Client: The target is a ferritin/DPS domain-containing protein from a Chitinophagaceae bacterium: MKTTLQLSQLLADIQVAYTNLRGFHWNIKGREFYVLHSKFEDIYNDLNEKADEIAERILMLGETPAHNYSEYLKISKIKETGVISDGDKALGLILDYYQSFMNQEKEILKSAAENEDEVTIALMTDYLKEQEKFVWMLKAFMSK

The starting design is a 77-residue minibinder: HNYERRELEAKIERLEEALELLERMLERPREELEEAEAEGDEEDEEEIEELEEEIEELEEAIRVIEKRLEKLRARAQ

In silico complex, binder last:
């Protein structure tokens, strides 16, 4: 099913982004340390919750979600990072991740609508609403 | 009886929320497309093409949702 393949791609990307964000959280340095250290943790906690929701939706659609790190790395379009301590670099990567998530979520929403899958539509709508606001605020924070 | 009607109303509500979101999401790329077209340099040509694709994809999703919503609303009457 096209929708479950798309959800599996999003799941893999979220899982790699989650681990990258844990690295950002651990290694962040600089004047914005206290704000970014906390913000990165908030972000990866949210990604962890969404990973569970997506995996459960895949199960409800009759497929089995991937759970192995090796499979996530093989599927994901997001690359692992080295040590990143620069806040601006970490934030730029996070912006790229969320723009990719939103693009995928719009595609999933379209496929779900074509398949009369209103539950998946609702899930993607909720993600897009939240992530659109997040991206706006992230761009505002990154603005000079 | 009651569950079936509530389920139909919930589906309609979900589709209405998705439609509202997608229509709002068209605002930014449409504004950016107007700005890029007004400037017209080489870098903007690639940006214009990407924006046009984004707009087309959103408009397609809207049409699919509108067709589904029309069907569900007819059942609710």
């Amino acid at each position: 099913m096209k929708t479950t393949l798309q959800l599996s791609q999003l799941l893999a990307d979220i899982q790699v982004a989650y681990t990258n964000l844990r690295g950002f959280h651990w290694n962040i340095k600089g004047r914005e340390f206290y704000v970014l250290h906390s913000k990165f943790e908030d972000i990866y906690n949210d990604l962890n919750e969404k990973a569970d929701e997506i995996a459960e939706r895949i199960l409800m659609l009759g497929e089995t979600p991937a759970h192995n790190y090796s499979e996530y790395l093989k599927i994901s379009k997001i690359k692992e990072t080295g040590v990143i301590s620069d806040g601006d670099k970490a934030l730029g990567l996070i912006l790229d991740y969320y723009q990719s998530f939103m693009n995928q979520e719009k595609e999933i929403l379209k496929s779900a609508a074509e398949n009369e899958d209103e539950v998946t539509i609702a899930l993607m709508t909720d993600y897009l609403k939240e992530q659109e606001k997040f991206v706006w605020m992230l761009k505002a924070f990154m603005s000079k | 009886h009651n569950y079936e009607r509530r389920e139909l109303e919930a589906k309609i509500e979900r589709l209405e929320e998705a439609l509202e979101l997608l229509e709002r999401m068209l605002e930014r790329p449409r504004e950016e497309l107007e700005e890029a077209e007004a400037e017209g340099d080489e870098e903007d040509e690639e940006e214009i093409e990407e924006l046009e694709e984004e707009i087309e994809e959103l408009e397609e999703a809207i049409r699919v949702i509108e067709k589904r919503l029309e069907k569900l609303r007819a059942r609710a009457q």

Where do they meet?

Consultant: The binder's first two helices lie against a mostly helical stretch of the target, rich in lysines and acidic residues, with hydrophobic Leu109, Ile121 and Leu128 among them. Every structure and binding effect here is computed, not measured.

Client: Would Met25Gln/Leu58Trp in the binder disrupt binding?

Consultant: No, predicted binding looks undisturbed. Gln25 keeps methionine's contact with the target's Lys106 and adds a hydrogen bond. Trp58 rests against Lys106 and Lys110, where leucine only grazed Lys106. However, the binder's Glu60 loses its salt bridge to Lys110, so gains and losses may cancel. The starting sequence remains the working design.

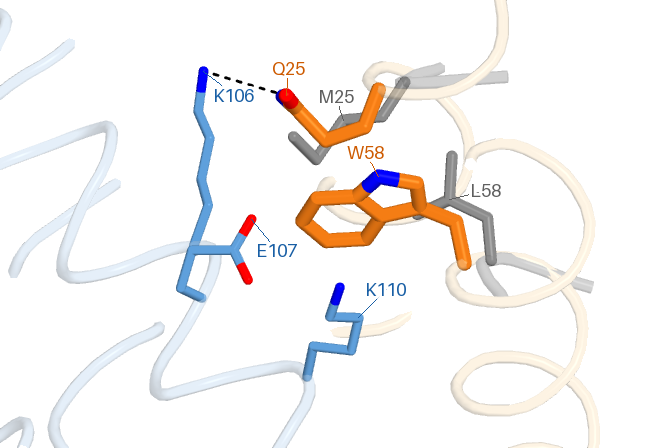
Met25Gln/Leu58Trp near target Lys106 and Lys110, with the old binder laid onto the new pose; old side chains are gray, new ones orange and target residues blue. Only one of the repeated predictions is pictured each time, with dashes for its possible hydrogen bonds; the discussion ignores those that don't recur across predictions.

Client: What happens to binding if we go with Arg24Tyr/Met25Ile?

Consultant: It is predicted to weaken, so the pair is dropped. Tyrosine cannot reproduce Arg24's salt bridge to the target's Glu132, and branched isoleucine may fit Lys106 less well than methionine. With no reliable pose, neither can be singled out.

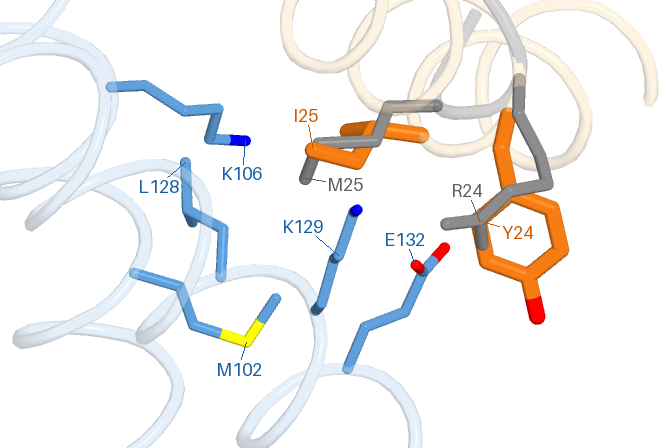
Arg24Tyr/Met25Ile laid onto the earlier pose, near target Lys106, Leu128 and Glu132.

Client: If the binder carried Arg24Gln, would binding get stronger?

Consultant: No, predicted binding stays about the same. Gln24 makes no lasting target contact, so the salt bridge to Glu132 seems dispensable here. The working design keeps arginine.

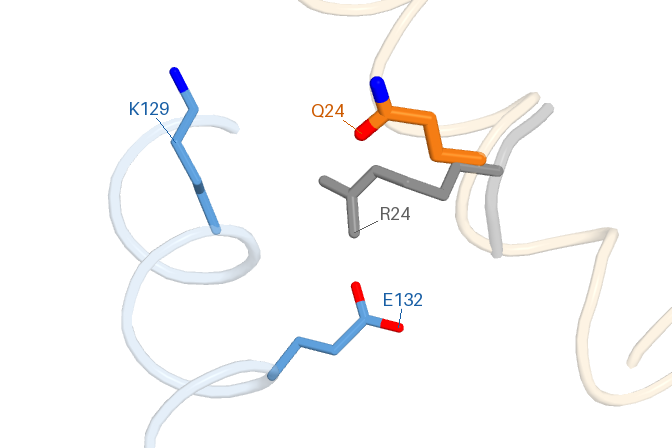
Arg24Gln near target Lys129 and Glu132.

Client: Would you expect Glu17Arg to destabilise the complex?

Consultant: No, the complex is predicted to be stabilised. On the first helix, Glu17 pairs with the target's Lys129 but sits close to the equally negative Asp126. Arginine gives up that pairing and forms a salt bridge with Asp126, probably gaining by turning repulsion into attraction. This becomes the working design.

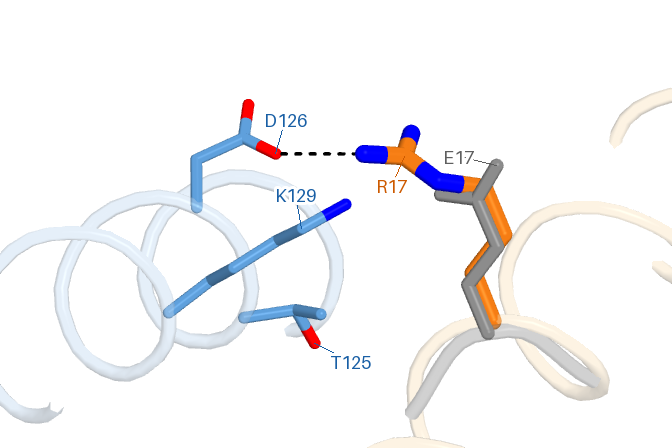
Glu17Arg near target Asp126 and Lys129.

Client: Would Glu54Lys tighten or loosen the grip?

Consultant: Loosen it greatly, by prediction. Glu54, on the second helix, forms a salt bridge with the target's Lys106. The mutant has no dependable pose, but placing two positive charges together is a plausible cause. Glu54 stays.

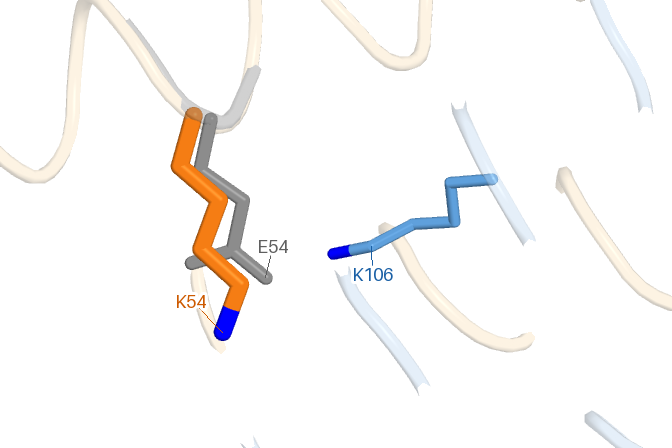
Glu54Lys laid onto the earlier pose, near target Lys106.

Client: Would Val64Asn disrupt binding?

Consultant: Yes, severe disruption is predicted. Valine sits against the target's Ala113 and Glu114. Asparagine's placement is uncertain, but its amide would presumably shed water without finding good partners in this nonpolar contact. We keep valine.

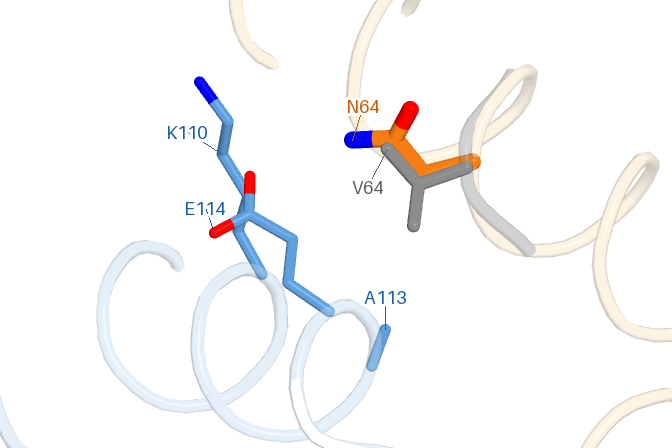
Val64Asn laid onto the earlier pose, near target Ala113 and Glu114.

Client: What happens with Lys11Val/Glu60Asp?

Consultant: Modelled binding gets weaker, and both are discarded. The binder's Lys11 lies against Glu118, while its Glu60 touches Lys110 and pairs with its charge. Both replacements are shorter and may fall short of those partners, though no trustworthy pose shows whether either does.

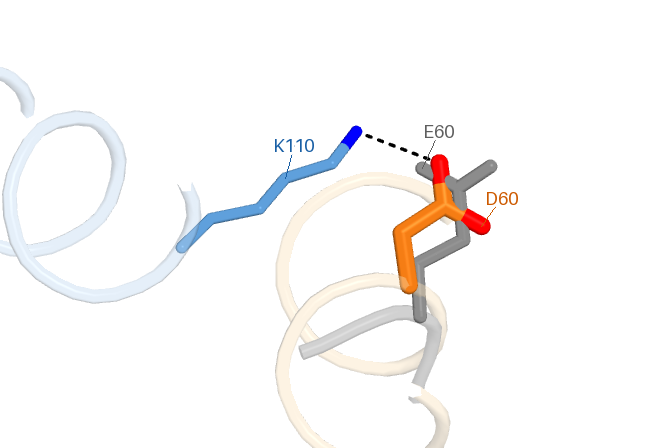
Glu60Asp near target Lys110.

Client: If the binder carried Ile65Trp, would binding get stronger?

Consultant: No, it is expected to weaken sharply. Ile65 only brushes the target's Leu109 and Ala113, but light contact need not mean spare room. The large indole may force the helices apart, although the pose is unresolved. Isoleucine stays.

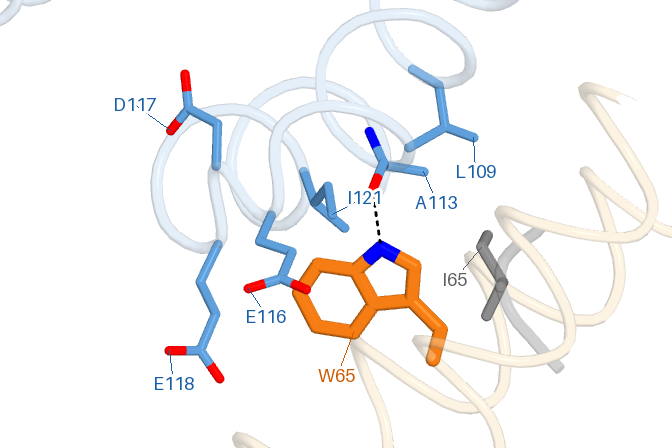
Ile65Trp near target Leu109, Ala113 and Ile121.

Client: Would you expect Arg24Val to destabilise the complex?

Consultant: Yes, strongly, in the prediction, with no convincing pose. Losing the Glu132 salt bridge is not a sufficient explanation, since glutamine lost it harmlessly in the starting design. Valine branches near the backbone and favors helices less, which may matter more. Arg24 remains.

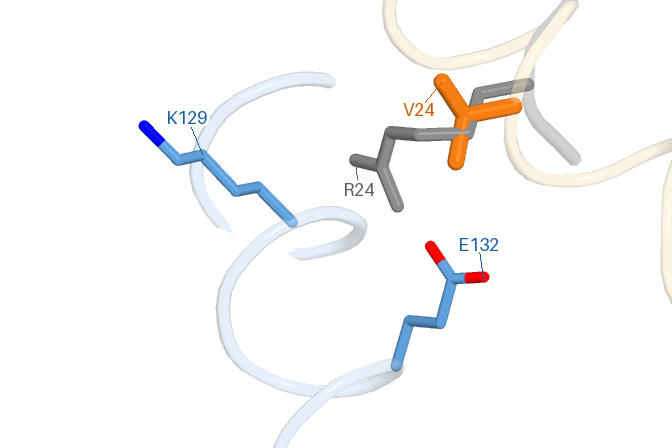
Arg24Val near target Lys129 and Glu132.

Client: Would Met25Ala tighten or loosen the grip?

Consultant: The predicted grip loosens a great deal, so methionine stays. The pose is uncertain, but alanine probably cannot reach the target's Lys106. Glutamine, tolerated alongside Leu58Trp, keeps that contact, suggesting this position needs length.

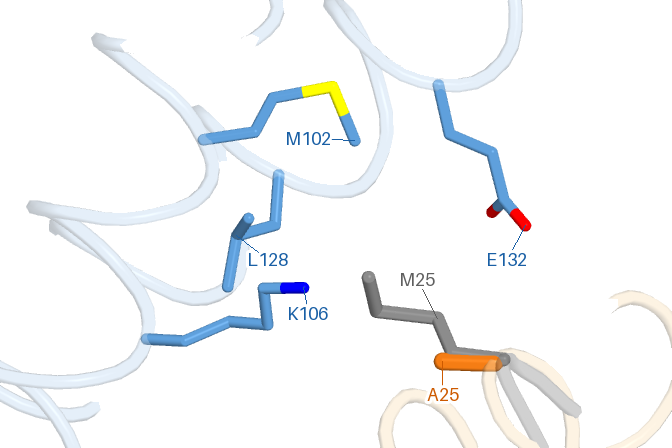
Met25Ala laid onto the earlier pose, near target Lys106 and Leu128.

Client: Would Glu60Tyr disrupt binding?

Consultant: Yes, predicted binding is badly disrupted, with no settled pose. Tyrosine removes the charge that pairs with the target's Lys110. The first mutant lost that bridge without harm, though, so the ring's bulk may also contribute. We keep Glu60.

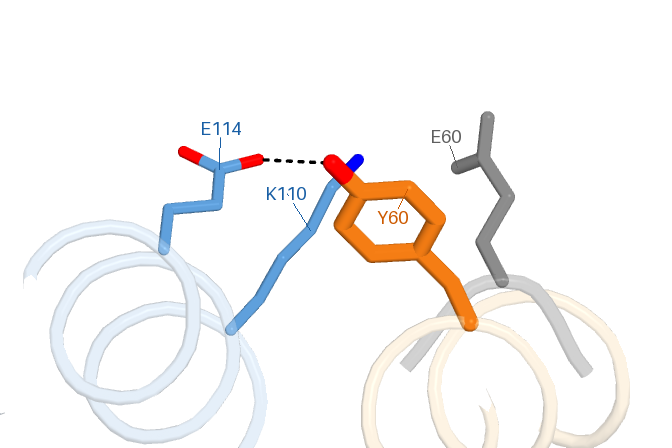
Glu60Tyr near target Lys110 and Glu114.

Client: What happens to binding with Leu58Ile?

Consultant: Nothing really; the prediction is roughly unchanged. Isoleucine contacts the target's Lys106 more fully than leucine does, apparently to little benefit. The working design keeps leucine.

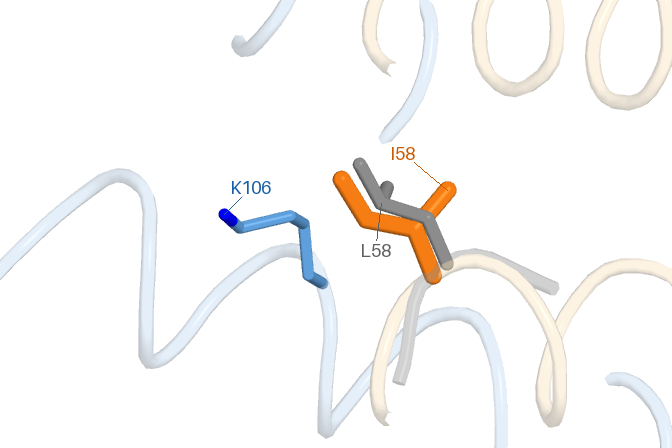
Leu58Ile near target Lys106.

Client: If the binder carried Glu60Asp/Ala61Trp, would binding get stronger?

Consultant: No, it is predicted to become much weaker. Aspartate shortens the reach to the target's Lys110, which Ala61 just grazes, and tryptophan may overcrowd that spot. No reliable pose separates these possibilities, and neither mutation is kept.

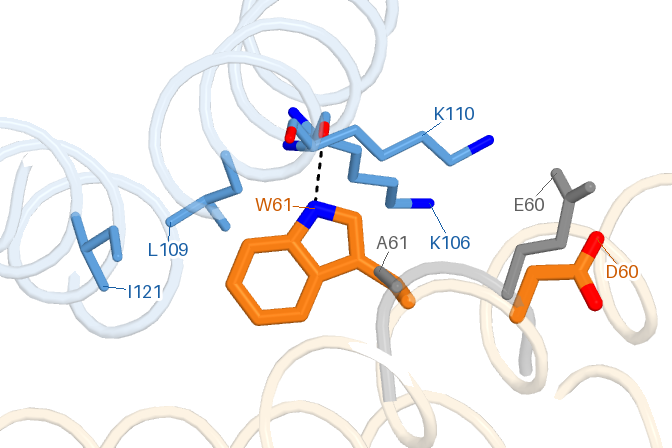
Glu60Asp/Ala61Trp near target Lys106, Leu109 and Lys110.

Client: Would you expect Leu15His to destabilise the complex?

Consultant: Yes, a large destabilisation is predicted. Leu15, on the first helix, rests against the target's Glu118. Histidine's rigid ring may fit poorly there, but without a credible pose that is conjecture. Leucine stays.

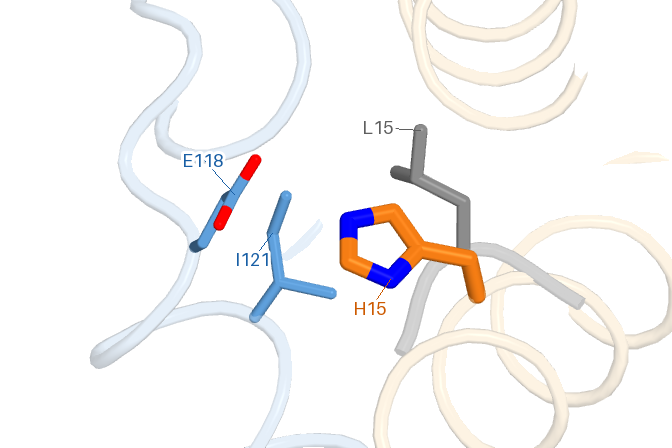
Leu15His near target Glu118 and Ile121.

Client: Would Arg14Val tighten or loosen the grip?

Consultant: Tighten it considerably, according to the prediction. Arg14 touches the target's Glu118 and Ala122 without forming a salt bridge. Valine keeps both contacts and adds Ile121, so a compact hydrophobic side chain seems to suit this patch better than a long, charged one. It joins Arg17 in the working design.

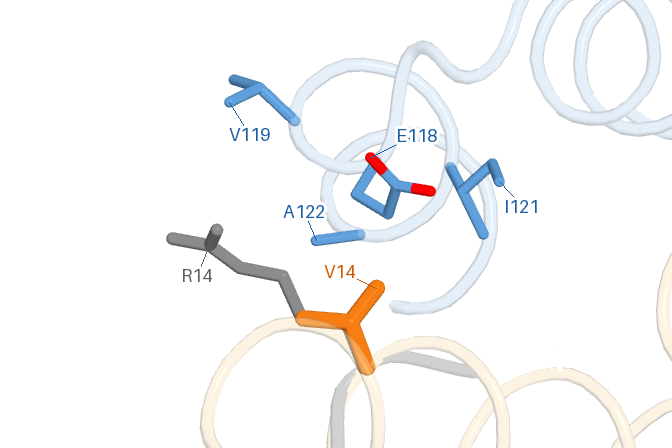
Arg14Val near target Glu118, Ile121 and Ala122.

Client: Would Glu57Gln disrupt binding?

Consultant: No, it enhances predicted binding and is carried forward. Glu57 sits near the target's Glu107, acid beside acid. Glutamine is similar in size but neutral, and can both donate and accept hydrogen bonds. It bonds to Lys106, Glu107 and the backbone of Asn103, and leans on Lys106. The binder's Ile65 also gains contact with Ile121. Relieved repulsion and new bonds probably both help.

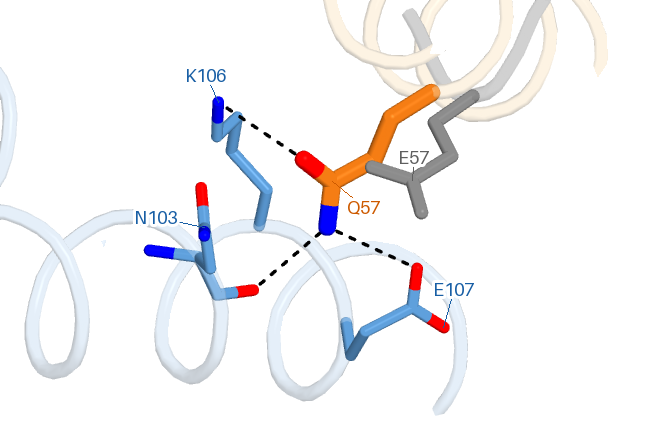
Glu57Gln near target Asn103, Lys106 and Glu107.

Client: What happens if we go with Lys11Tyr?

Consultant: Predicted binding gets weaker. Tyrosine still touches the target's Glu118, while the binder's Leu15 shifts its contact from Glu118 to Ile121. The contacts don't clearly explain the loss, though a positive charge may help near that acid. Lys11 stays.

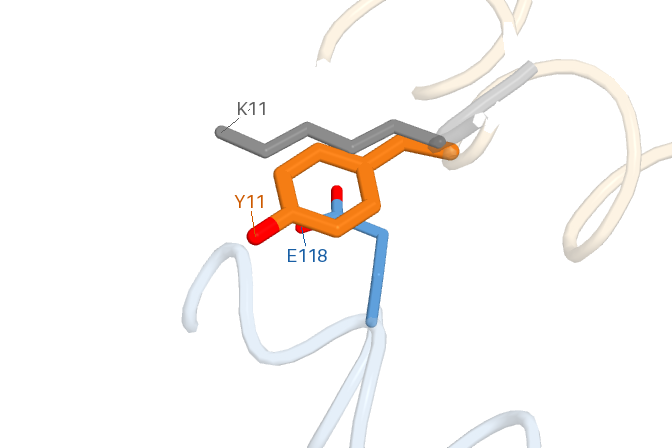
Lys11Tyr near target Glu118.

Client: If the binder carried Leu15Asn/Ala61Val, would binding get stronger?

Consultant: Yes, it is predicted to get stronger, and both enter the working design. Asn15 hydrogen-bonds to the target's Glu118, which leucine merely lay against. Val61 nestles against Lys106 and Lys110, whose hydrocarbon stems can suit a nonpolar neighbor; alanine only grazed Lys110. Either or both could be responsible. Their modest size may explain the contrast with His15 and Trp61.

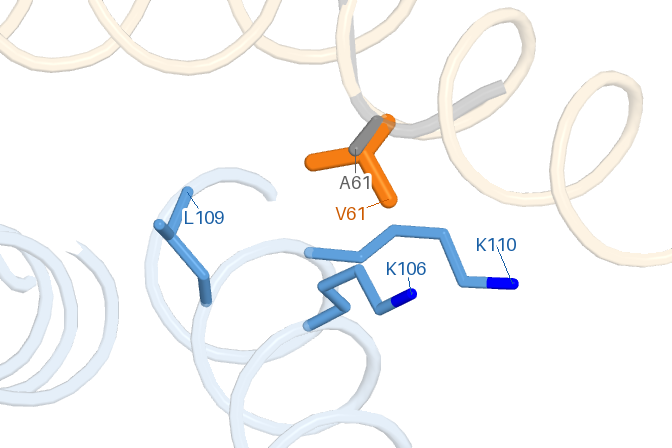
Ala61Val near target Lys106, Leu109 and Lys110.

Client: Would you expect Arg28Asn to destabilise the complex?

Consultant: No, predicted stability stays about the same. Asparagine removes a positive charge near the target's Lys139 but makes no persistent contact, so that repulsion seems minor. Arg28 remains.

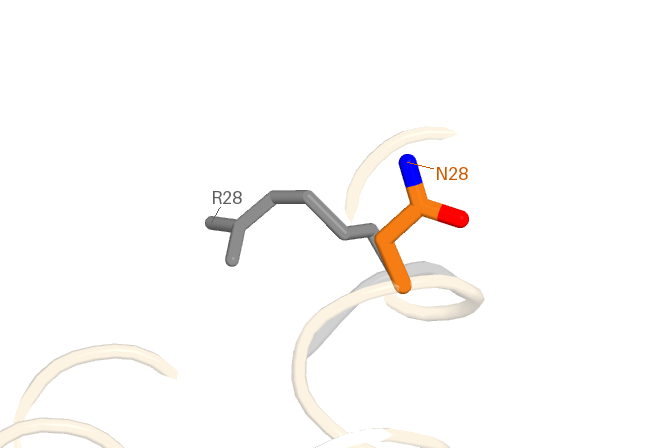
Arg28Asn, with no target residue close enough to be drawn.

Client: Which design comes out best?

Consultant: The one carrying Arg14Val/Leu15Asn/Glu17Arg/Glu57Gln/Ala61Val, with a confidently modelled interface and far better predicted binding than the start: HNYERRELEAKIEVNERALELLERMLERPREELEEAEAEGDEEDEEEIEELEEEIEQLEEVIRVIEKRLEKLRARAQ

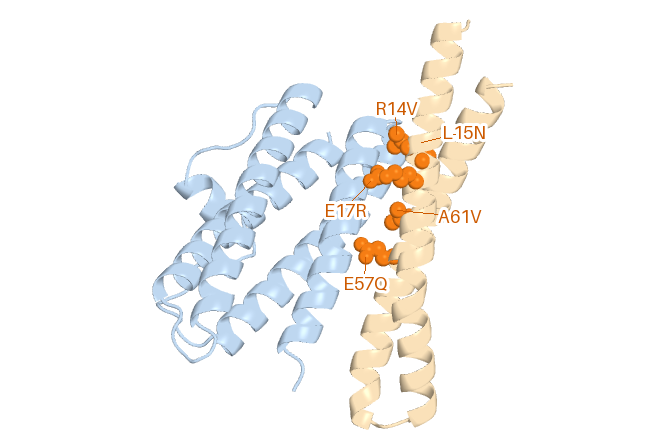
The whole final complex, with the target pale blue, the binder pale orange and the side chains that differ from the start as orange spheres.

Client: So what does this target want from a binder?

Consultant: On the binder's first helix, the predictions favor compact, hydrophobic Val14 against the target's Ile121 and Ala122, positive Arg17 facing Asp126, and Lys11 beside Glu118. Position 25 seems to need a long side chain; its methionine ends up against Leu128.

On the second helix, they favor neutral, hydrogen-bonding Gln57 by Lys106 and Glu107, glutamates at 54 and 60 near the target's lysines, and hydrophobic Val64 and Ile65 against Ala113, Leu109 and Ile121. Asn15 and Val61 are favored as a pair. Leu21 on the target's Leu128, and Arg68 bridging Glu116 and Glu118, also carry contacts, though no mutant tests them.

The predictions disfavor lysine at 54, valine at 24, alanine at 25, asparagine at 64, and rings at 11, 15, 60 and 65. Charge and fit appear to count for more than added bulk.